# Fitting a minibinder to a LuxR family regulator

This site asks a binder to handle several kinds of chemistry at once: an exposed strand edge offering backbone hydrogen bonds, aromatic and aliphatic surfaces, and nearby aspartates that are costly to bury without a partner. It belongs to a LuxR family transcriptional regulator from Brevibacillus laterosporus, possibly a single domain of that protein.

Target sequence: MDQALSLPITLIVAPACYGKTTSVGLWIKENQKCVGWLSLDTQDNEYIRFWSHLIASLEVVLPGVTEKCSLILDRGYQDSFSLINTLIEHMQLVKKTVVFVLDDLHVIYRNDILESLTWLIEYLPHHVHLLVTARTDPPLPIVKWRARGQIASKVSPSVHLQM

Starting 78-residue minibinder: RPSSLSVAELLALGRAREKEYRPEFLRLFRESDDPEAAAQASRRSAKLAMLITEDGVVAHLLSDDGKLVATGEIRFPQ

The predicted pose of the binder on its target:
């Protein structure tokens, strides 16, 4: 198992890989993990839409999270600290290991989203493994996180796996 | 030797599964008897959240405001 799943956050910045794979089912069976997945698109550059979809997607691996966050979410960015803290509290109550992929973060450019996501990543519980992919470095404090050991690996945008 | 996937291999496989099953799920929801699910799955904004397991894929169809509209499952061949 790569170092990525032993840290609170994993950031992989790499182009999409096609064709050369083994089954995700084989990995899950050997490690007894289920993987949540949300792919981002440019329509997700709106604060309430981004967090509504992310929190609803986390319901797949964190039952009850949508209910806990729903009223705060409707109040928008001005309550982002309360939203993120509530999310983190719920993650801490659910003690099992969680793996979730947030795919294509490079499409997100809104500062209100990136700042609230930064807060989540800064305080992400150790049993929650957030895998973030992007084709280019997102405007996040990656250098700071790498210096603190919060990011296991980063792949240059120029790396393309041959298939 | 059978081995665990690297993180990069896991992400590539997961993306391939999402790409493969997204249109399948949207088609199933569009063709369902549930008019709300069919309408939501026909939108350009249609969003799926997926759980990829050893046995298959579960998909949640989400509304534009993040509400669960429908759930589907497609199992892998044995």

All structures and binding effects here were computed, and none was tested experimentally. Each variant was built on and compared with the template, the best design up to that point, and its swaps were kept only where stated. Residues are the binder's unless marked as the target's.

## L5→A and L51→E

L5, in the first helix, rested on target W27, and L51, in the first strand, lay against target C34 and V60. When these swaps were introduced, predicted binding improved, and this variant became the template.

A5 made no steady contact, while E51 still touched target V60. The binder shifted, bringing L11 onto target T10 and T53 onto target K33. That repositioning may have helped, but neither swap can be credited alone.

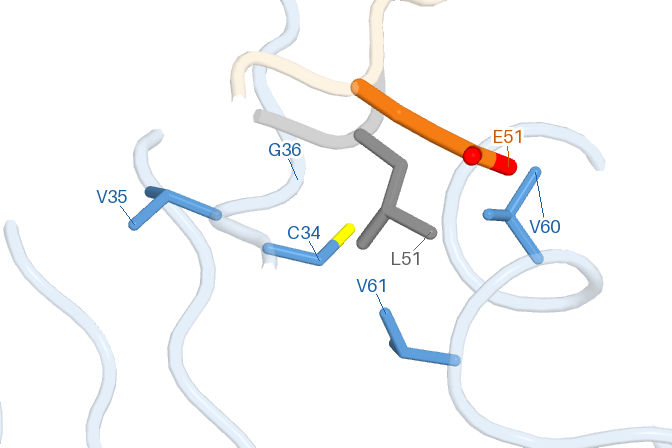
L51→E beside target C34, V35, G36, V60 and V61, with the old side chain gray, the new one orange and the target blue. In every panel, a dashed line is a polar contact in that particular model; the description keeps to bonds found in a majority of the models.

## E18→R and D65→E

Helix residue E18 leaned on target W37, and loop residue D65 grazed target S52. This variant was expected to bind far less avidly than the template.

R18 left the tryptophan to hydrogen-bond with target S39, and E65 had no steady partner. I52 also lost target W37, and L11 lost target T10 and L131. The new polar contact probably could not repay the lost packing.

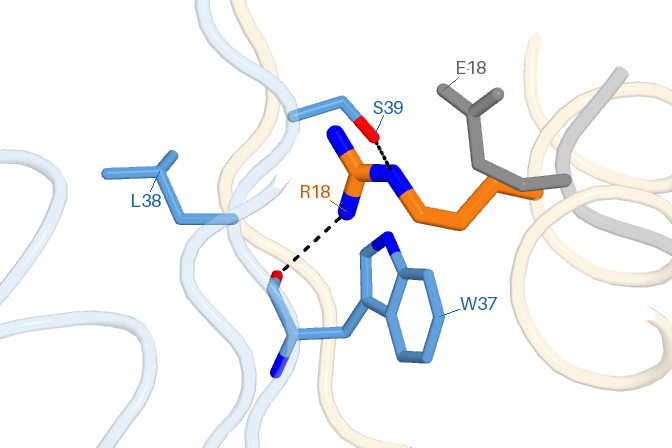
E18→R near target W37, L38 and S39.

## A5→R and A49→I

A5 had no steady contact, and A49, on the first strand, sat against target S57. With both enlarged, predicted binding went sharply downward.

R5 reached target T22, I49 spread across target A56 and S57, and the pose moved. Either larger side chain may have pushed the binder out of a better fit.

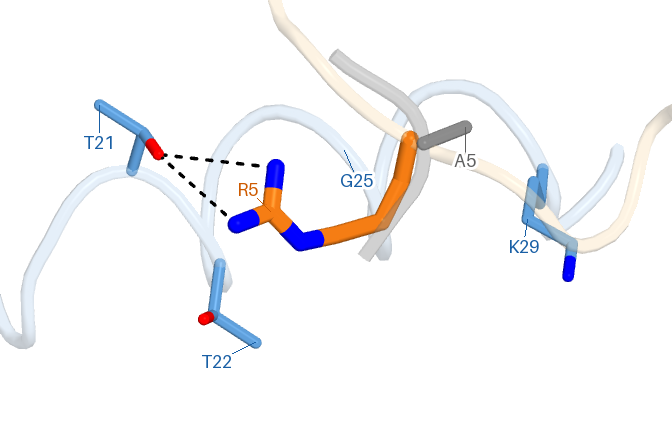
A5→R among target T21, T22, G25 and K29.

## R15→N and E18→T

Both helix residues lay on target W37, and R15 also formed a salt bridge with target D103. When they were shortened, modeled binding declined.

T18 kept the tryptophan contact, but N15 offered only a hydrogen bond to target D103. Losing arginine's charge and long, packable stem was a plausible cause.

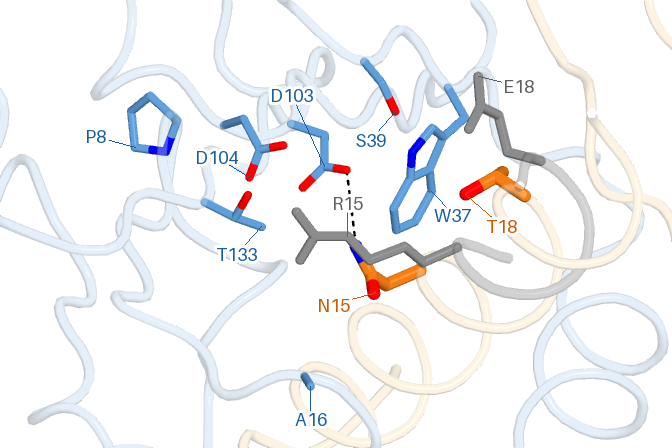
R15→N and E18→T with target W37, S39, D103, D104 and their neighbors.

## M50→L and I52→V

The backbones of M50 and I52 paired with target W37 and V35, respectively, and the I52 side chain also met that tryptophan. The resulting binder was predicted to hold the target far less tightly.

The backbone bonds survived, but V52 fell short of target W37, and E18 lost it too as the pose shifted. Strand pairing apparently needed side-chain support, although M50→L may have shared the blame.

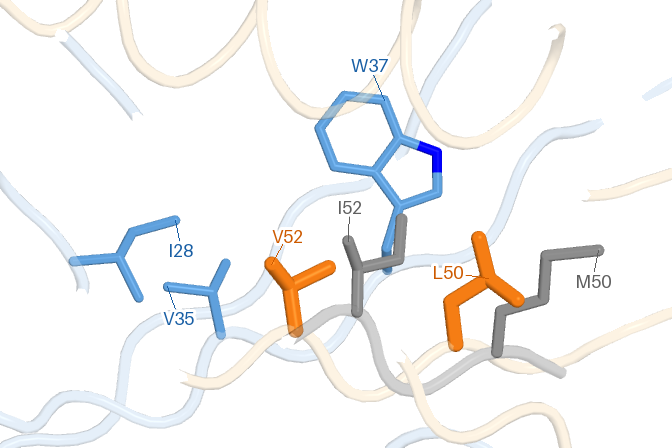
M50→L and I52→V beside target I28, V35 and W37.

## R15→Y and E51→I

R15 linked target W37 and D103, while E51 touched target V60. The predicted direction for this pair was steeply downward.

Y15 contacted target Y18 and W37 and hydrogen-bonded to target D103, and I51 added target S57. However, the salt bridge disappeared, and E18 slipped off the tryptophan. Added hydrophobic contact seemed a poor substitute for charge pairing.

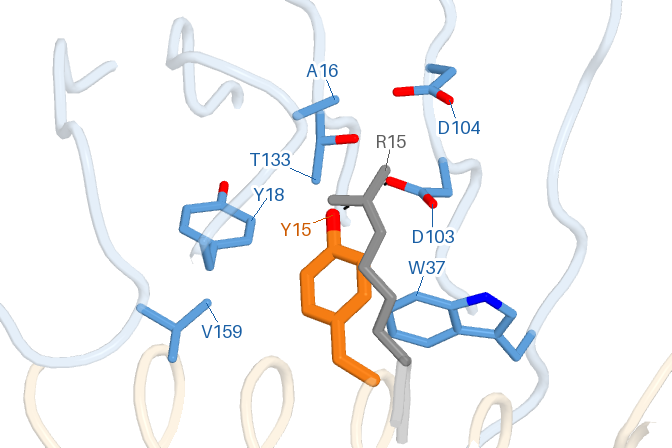
R15→Y near target Y18, W37, D103 and D104.

## A5→L and R44→P

A5 had no steady partner, and loop residue R44 only brushed target Q43. When leucine and proline were introduced, computed binding weakened.

L5 skimmed target V24 and G25 without regaining W27, and P44 still brushed target Q43. Proline may have strained the loop, but the contacts did not explain the decline.

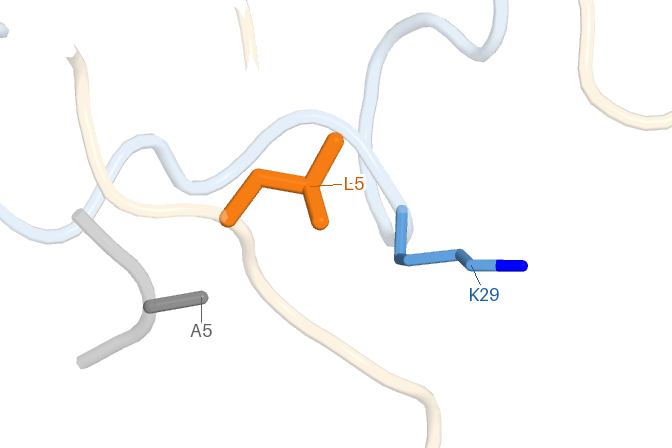
A5→L near target K29.

## R44→K and D65→E

These loop residues lightly touched target Q43 and S52, respectively. The variant was expected to bind about as avidly as the template.

Both swaps preserved charge and those glancing contacts. Tolerance of E65 here suggested that E18→R had caused the loss when the two were combined.

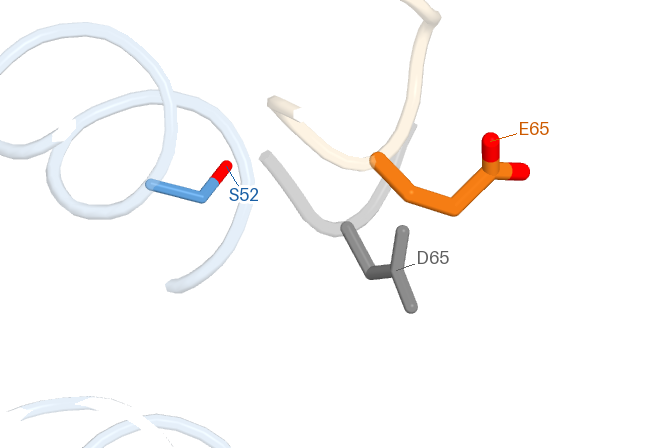
D65→E beside target S52.

## P2→L and T53→L

P2, near the binder's N terminus, had no steady contact, while strand residue T53 lay on target K33 and C34. Predicted binding moved upward, and both leucines entered the template.

L2 settled on target W27, and L53 kept target C34. In the shifted pose, E9 hydrogen-bonded to target S23, L10 met target V35, and E54 met target G25, although H60 left target V60. Covering the tryptophan with a nonpolar side chain plausibly helped, but neither swap was tested alone.

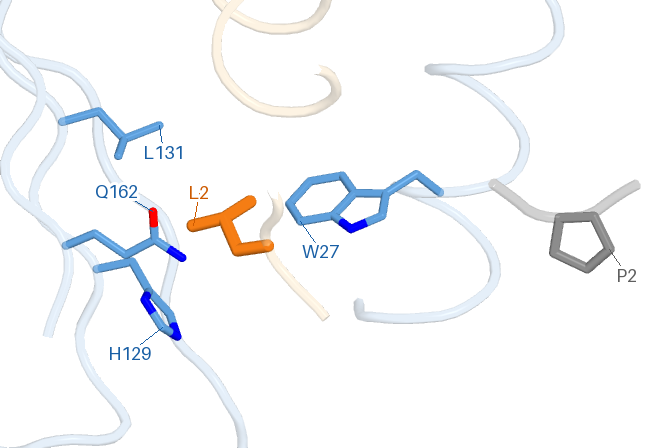
P2→L with target W27, H129, L131 and Q162, the old binder overlaid on the new pose.

## L11→I and S63→L

Helix residue L11 nestled among target W37, V101, L131 and T133, and the loop backbone at S63 hydrogen-bonded to target H53. With these swaps, predicted binding fell sharply.

No reliable pose emerged, so new contacts could not be read. Isoleucine branches closer to the backbone and may have fitted the hydrophobic cluster poorly, or L63 may have disturbed its loop.

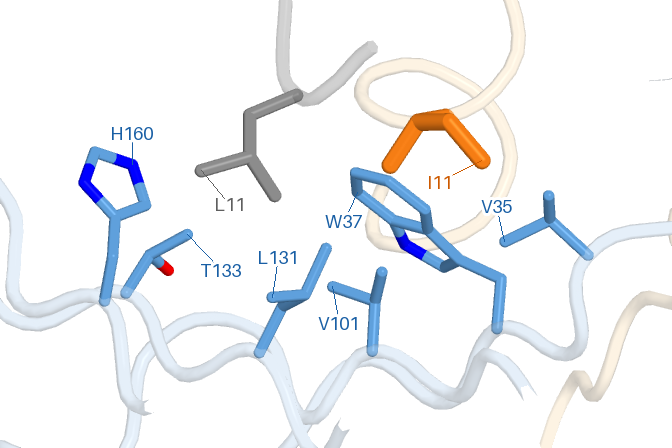
L11→I overlaid on the template's pose, among target W37, V101, L131, T133 and their neighbors.

## R15→Y and A70→L

In this template, R15 lay on target W37 and paired with target D103 and D104. A70, in the third strand, grazed target P8. The variant was expected to bind much less avidly.

Its placement on the target was uncertain. Every replacement of R15 had removed the positive charge and accompanied a decline, suggesting that the aspartates favored a cation, though another swap was always present.

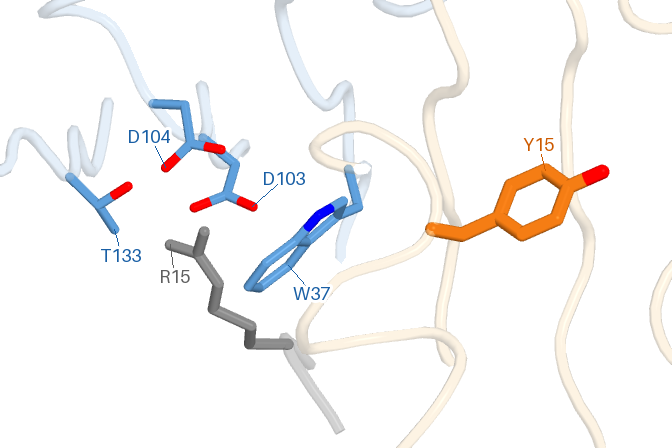
R15→Y overlaid on the template's pose, near target W37, D103, D104 and T133.

## V7→A and A49→V

Helix residue V7 rested on target L131, and A49 on target S57. The modeled effect on binding was downward.

A7 only skimmed target I12, L131 and Q162, while V49 stayed on target S57. Thinner helix packing could have been responsible, as could branching at position 49, where isoleucine had also accompanied a loss.

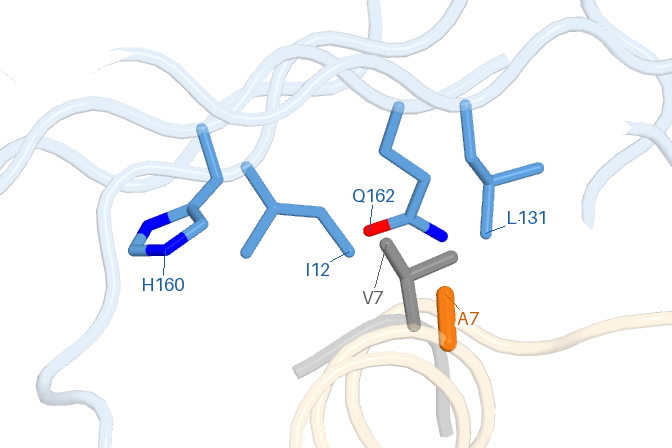
V7→A near target I12, L131, H160 and Q162.

## K47→H and D65→L

K47, on the first strand, lay along target L38 and H53, hydrogen-bonded to the backbone of target S39, and formed salt bridges with target D41 and D44, despite nearby target R49. D65 grazed target S52. When both were replaced, predicted binding dropped steeply.

The model could not place this binder with confidence. Histidine, shorter and mostly neutral, probably could not sustain lysine's network.

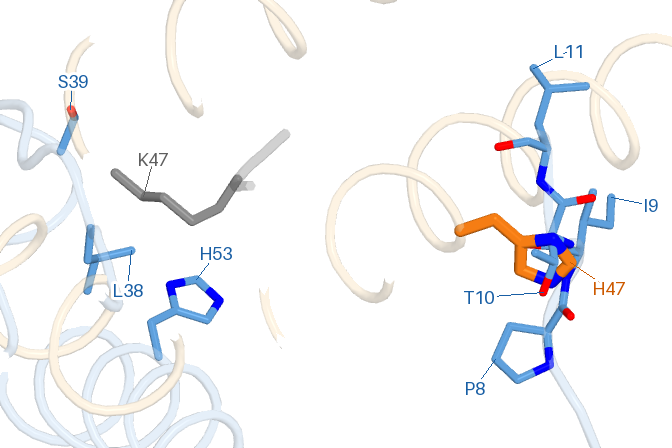
K47→H overlaid on the template's pose, with target L38, S39, H53 and P8 through L11.

## K47→Q and E73→I

K47 held that same network, while E73, in the third strand, lightly touched target L11 and I12. This binder was predicted to be far weaker than the template.

Again there was no dependable pose. Glutamine can donate hydrogen bonds but cannot form salt bridges. Similar losses with different companion swaps pointed toward a need for lysine's charge and reach.

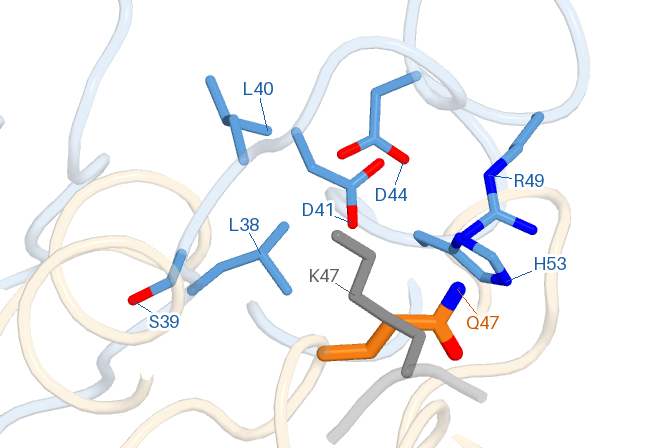
K47→Q overlaid on the template's pose, among target S39, D41, D44, R49 and their neighbors.

## L2→M and I74→A

L2 covered target W27, and I74, in the third strand, had no steady target contact. Predicted binding moved in neither direction to any real extent.

M2 kept the tryptophan and added a backbone hydrogen bond to target Q162, while L11 lost target L131. A74 stayed clear of the target. Either flexible nonpolar side chain seemed adequate at position 2.

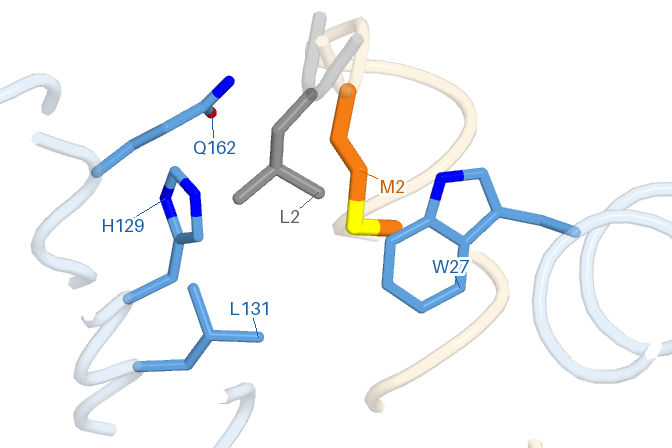
L2→M beside target W27, H129, L131 and Q162.

## E20→I and A70→N

Helix residue E20 had no steady partner, and A70 grazed target P8. When these swaps were introduced, computed binding held roughly steady.

Neither new residue engaged the target consistently, which probably explained the tolerance, although H60 regained target V60.

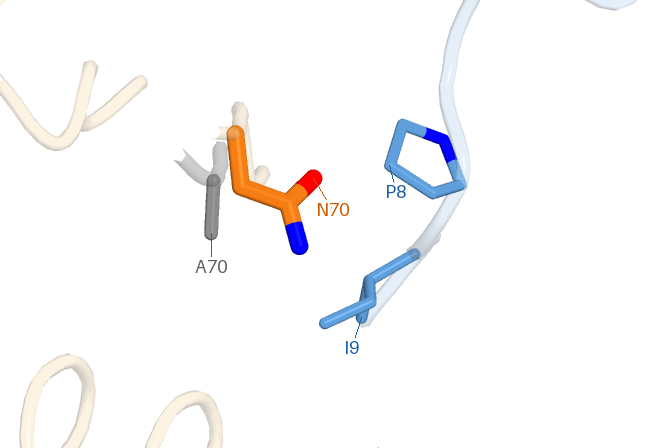
A70→N near target P8 and I9.

## What this target wants

The best design carried P2→L, L5→A, L51→E and T53→L. It had a confidently modeled interface and was predicted to bind far better than the starting binder.

Final sequence: RLSSASVAELLALGRAREKEYRPEFLRLFRESDDPEAAAQASRRSAKLAMEILEDGVVAHLLSDDGKLVATGEIRFPQ

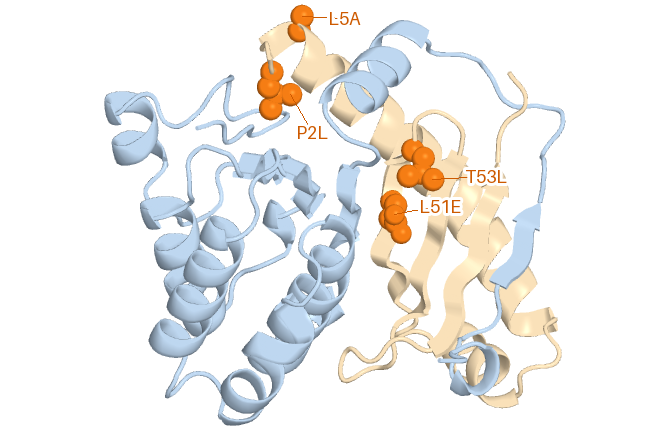
The final complex, with the target pale blue, the binder pale orange and side chains changed from the start as orange spheres.

The predictions favor a helix and a strand that together enclose target W37. Leucine at 11 fills the hydrophobic cluster, supported by V7 and L10, while E18 and I52 lie against the tryptophan. The backbones at 50 and 52 pair with the target's strand edge. Long cations suit the acidic patches: R15 for target D103 and D104, and K47 for target D41 and D44.

Around that core, the models favor leucine or methionine at 2 over target W27, alanine at 5 and 49, and the retained E51 and L53. Peripheral positions 20, 70 and 74 tolerated some change, as did 44 and 65 when charge was preserved.

Because all swaps came in pairs, these preferences remain inferences. The predictions argue against neutralizing 15 or 47, putting arginine at 18, trimming 7 or 52, moving the branch point at 11, or adding bulk at 5 or 49 simply to touch more of the target.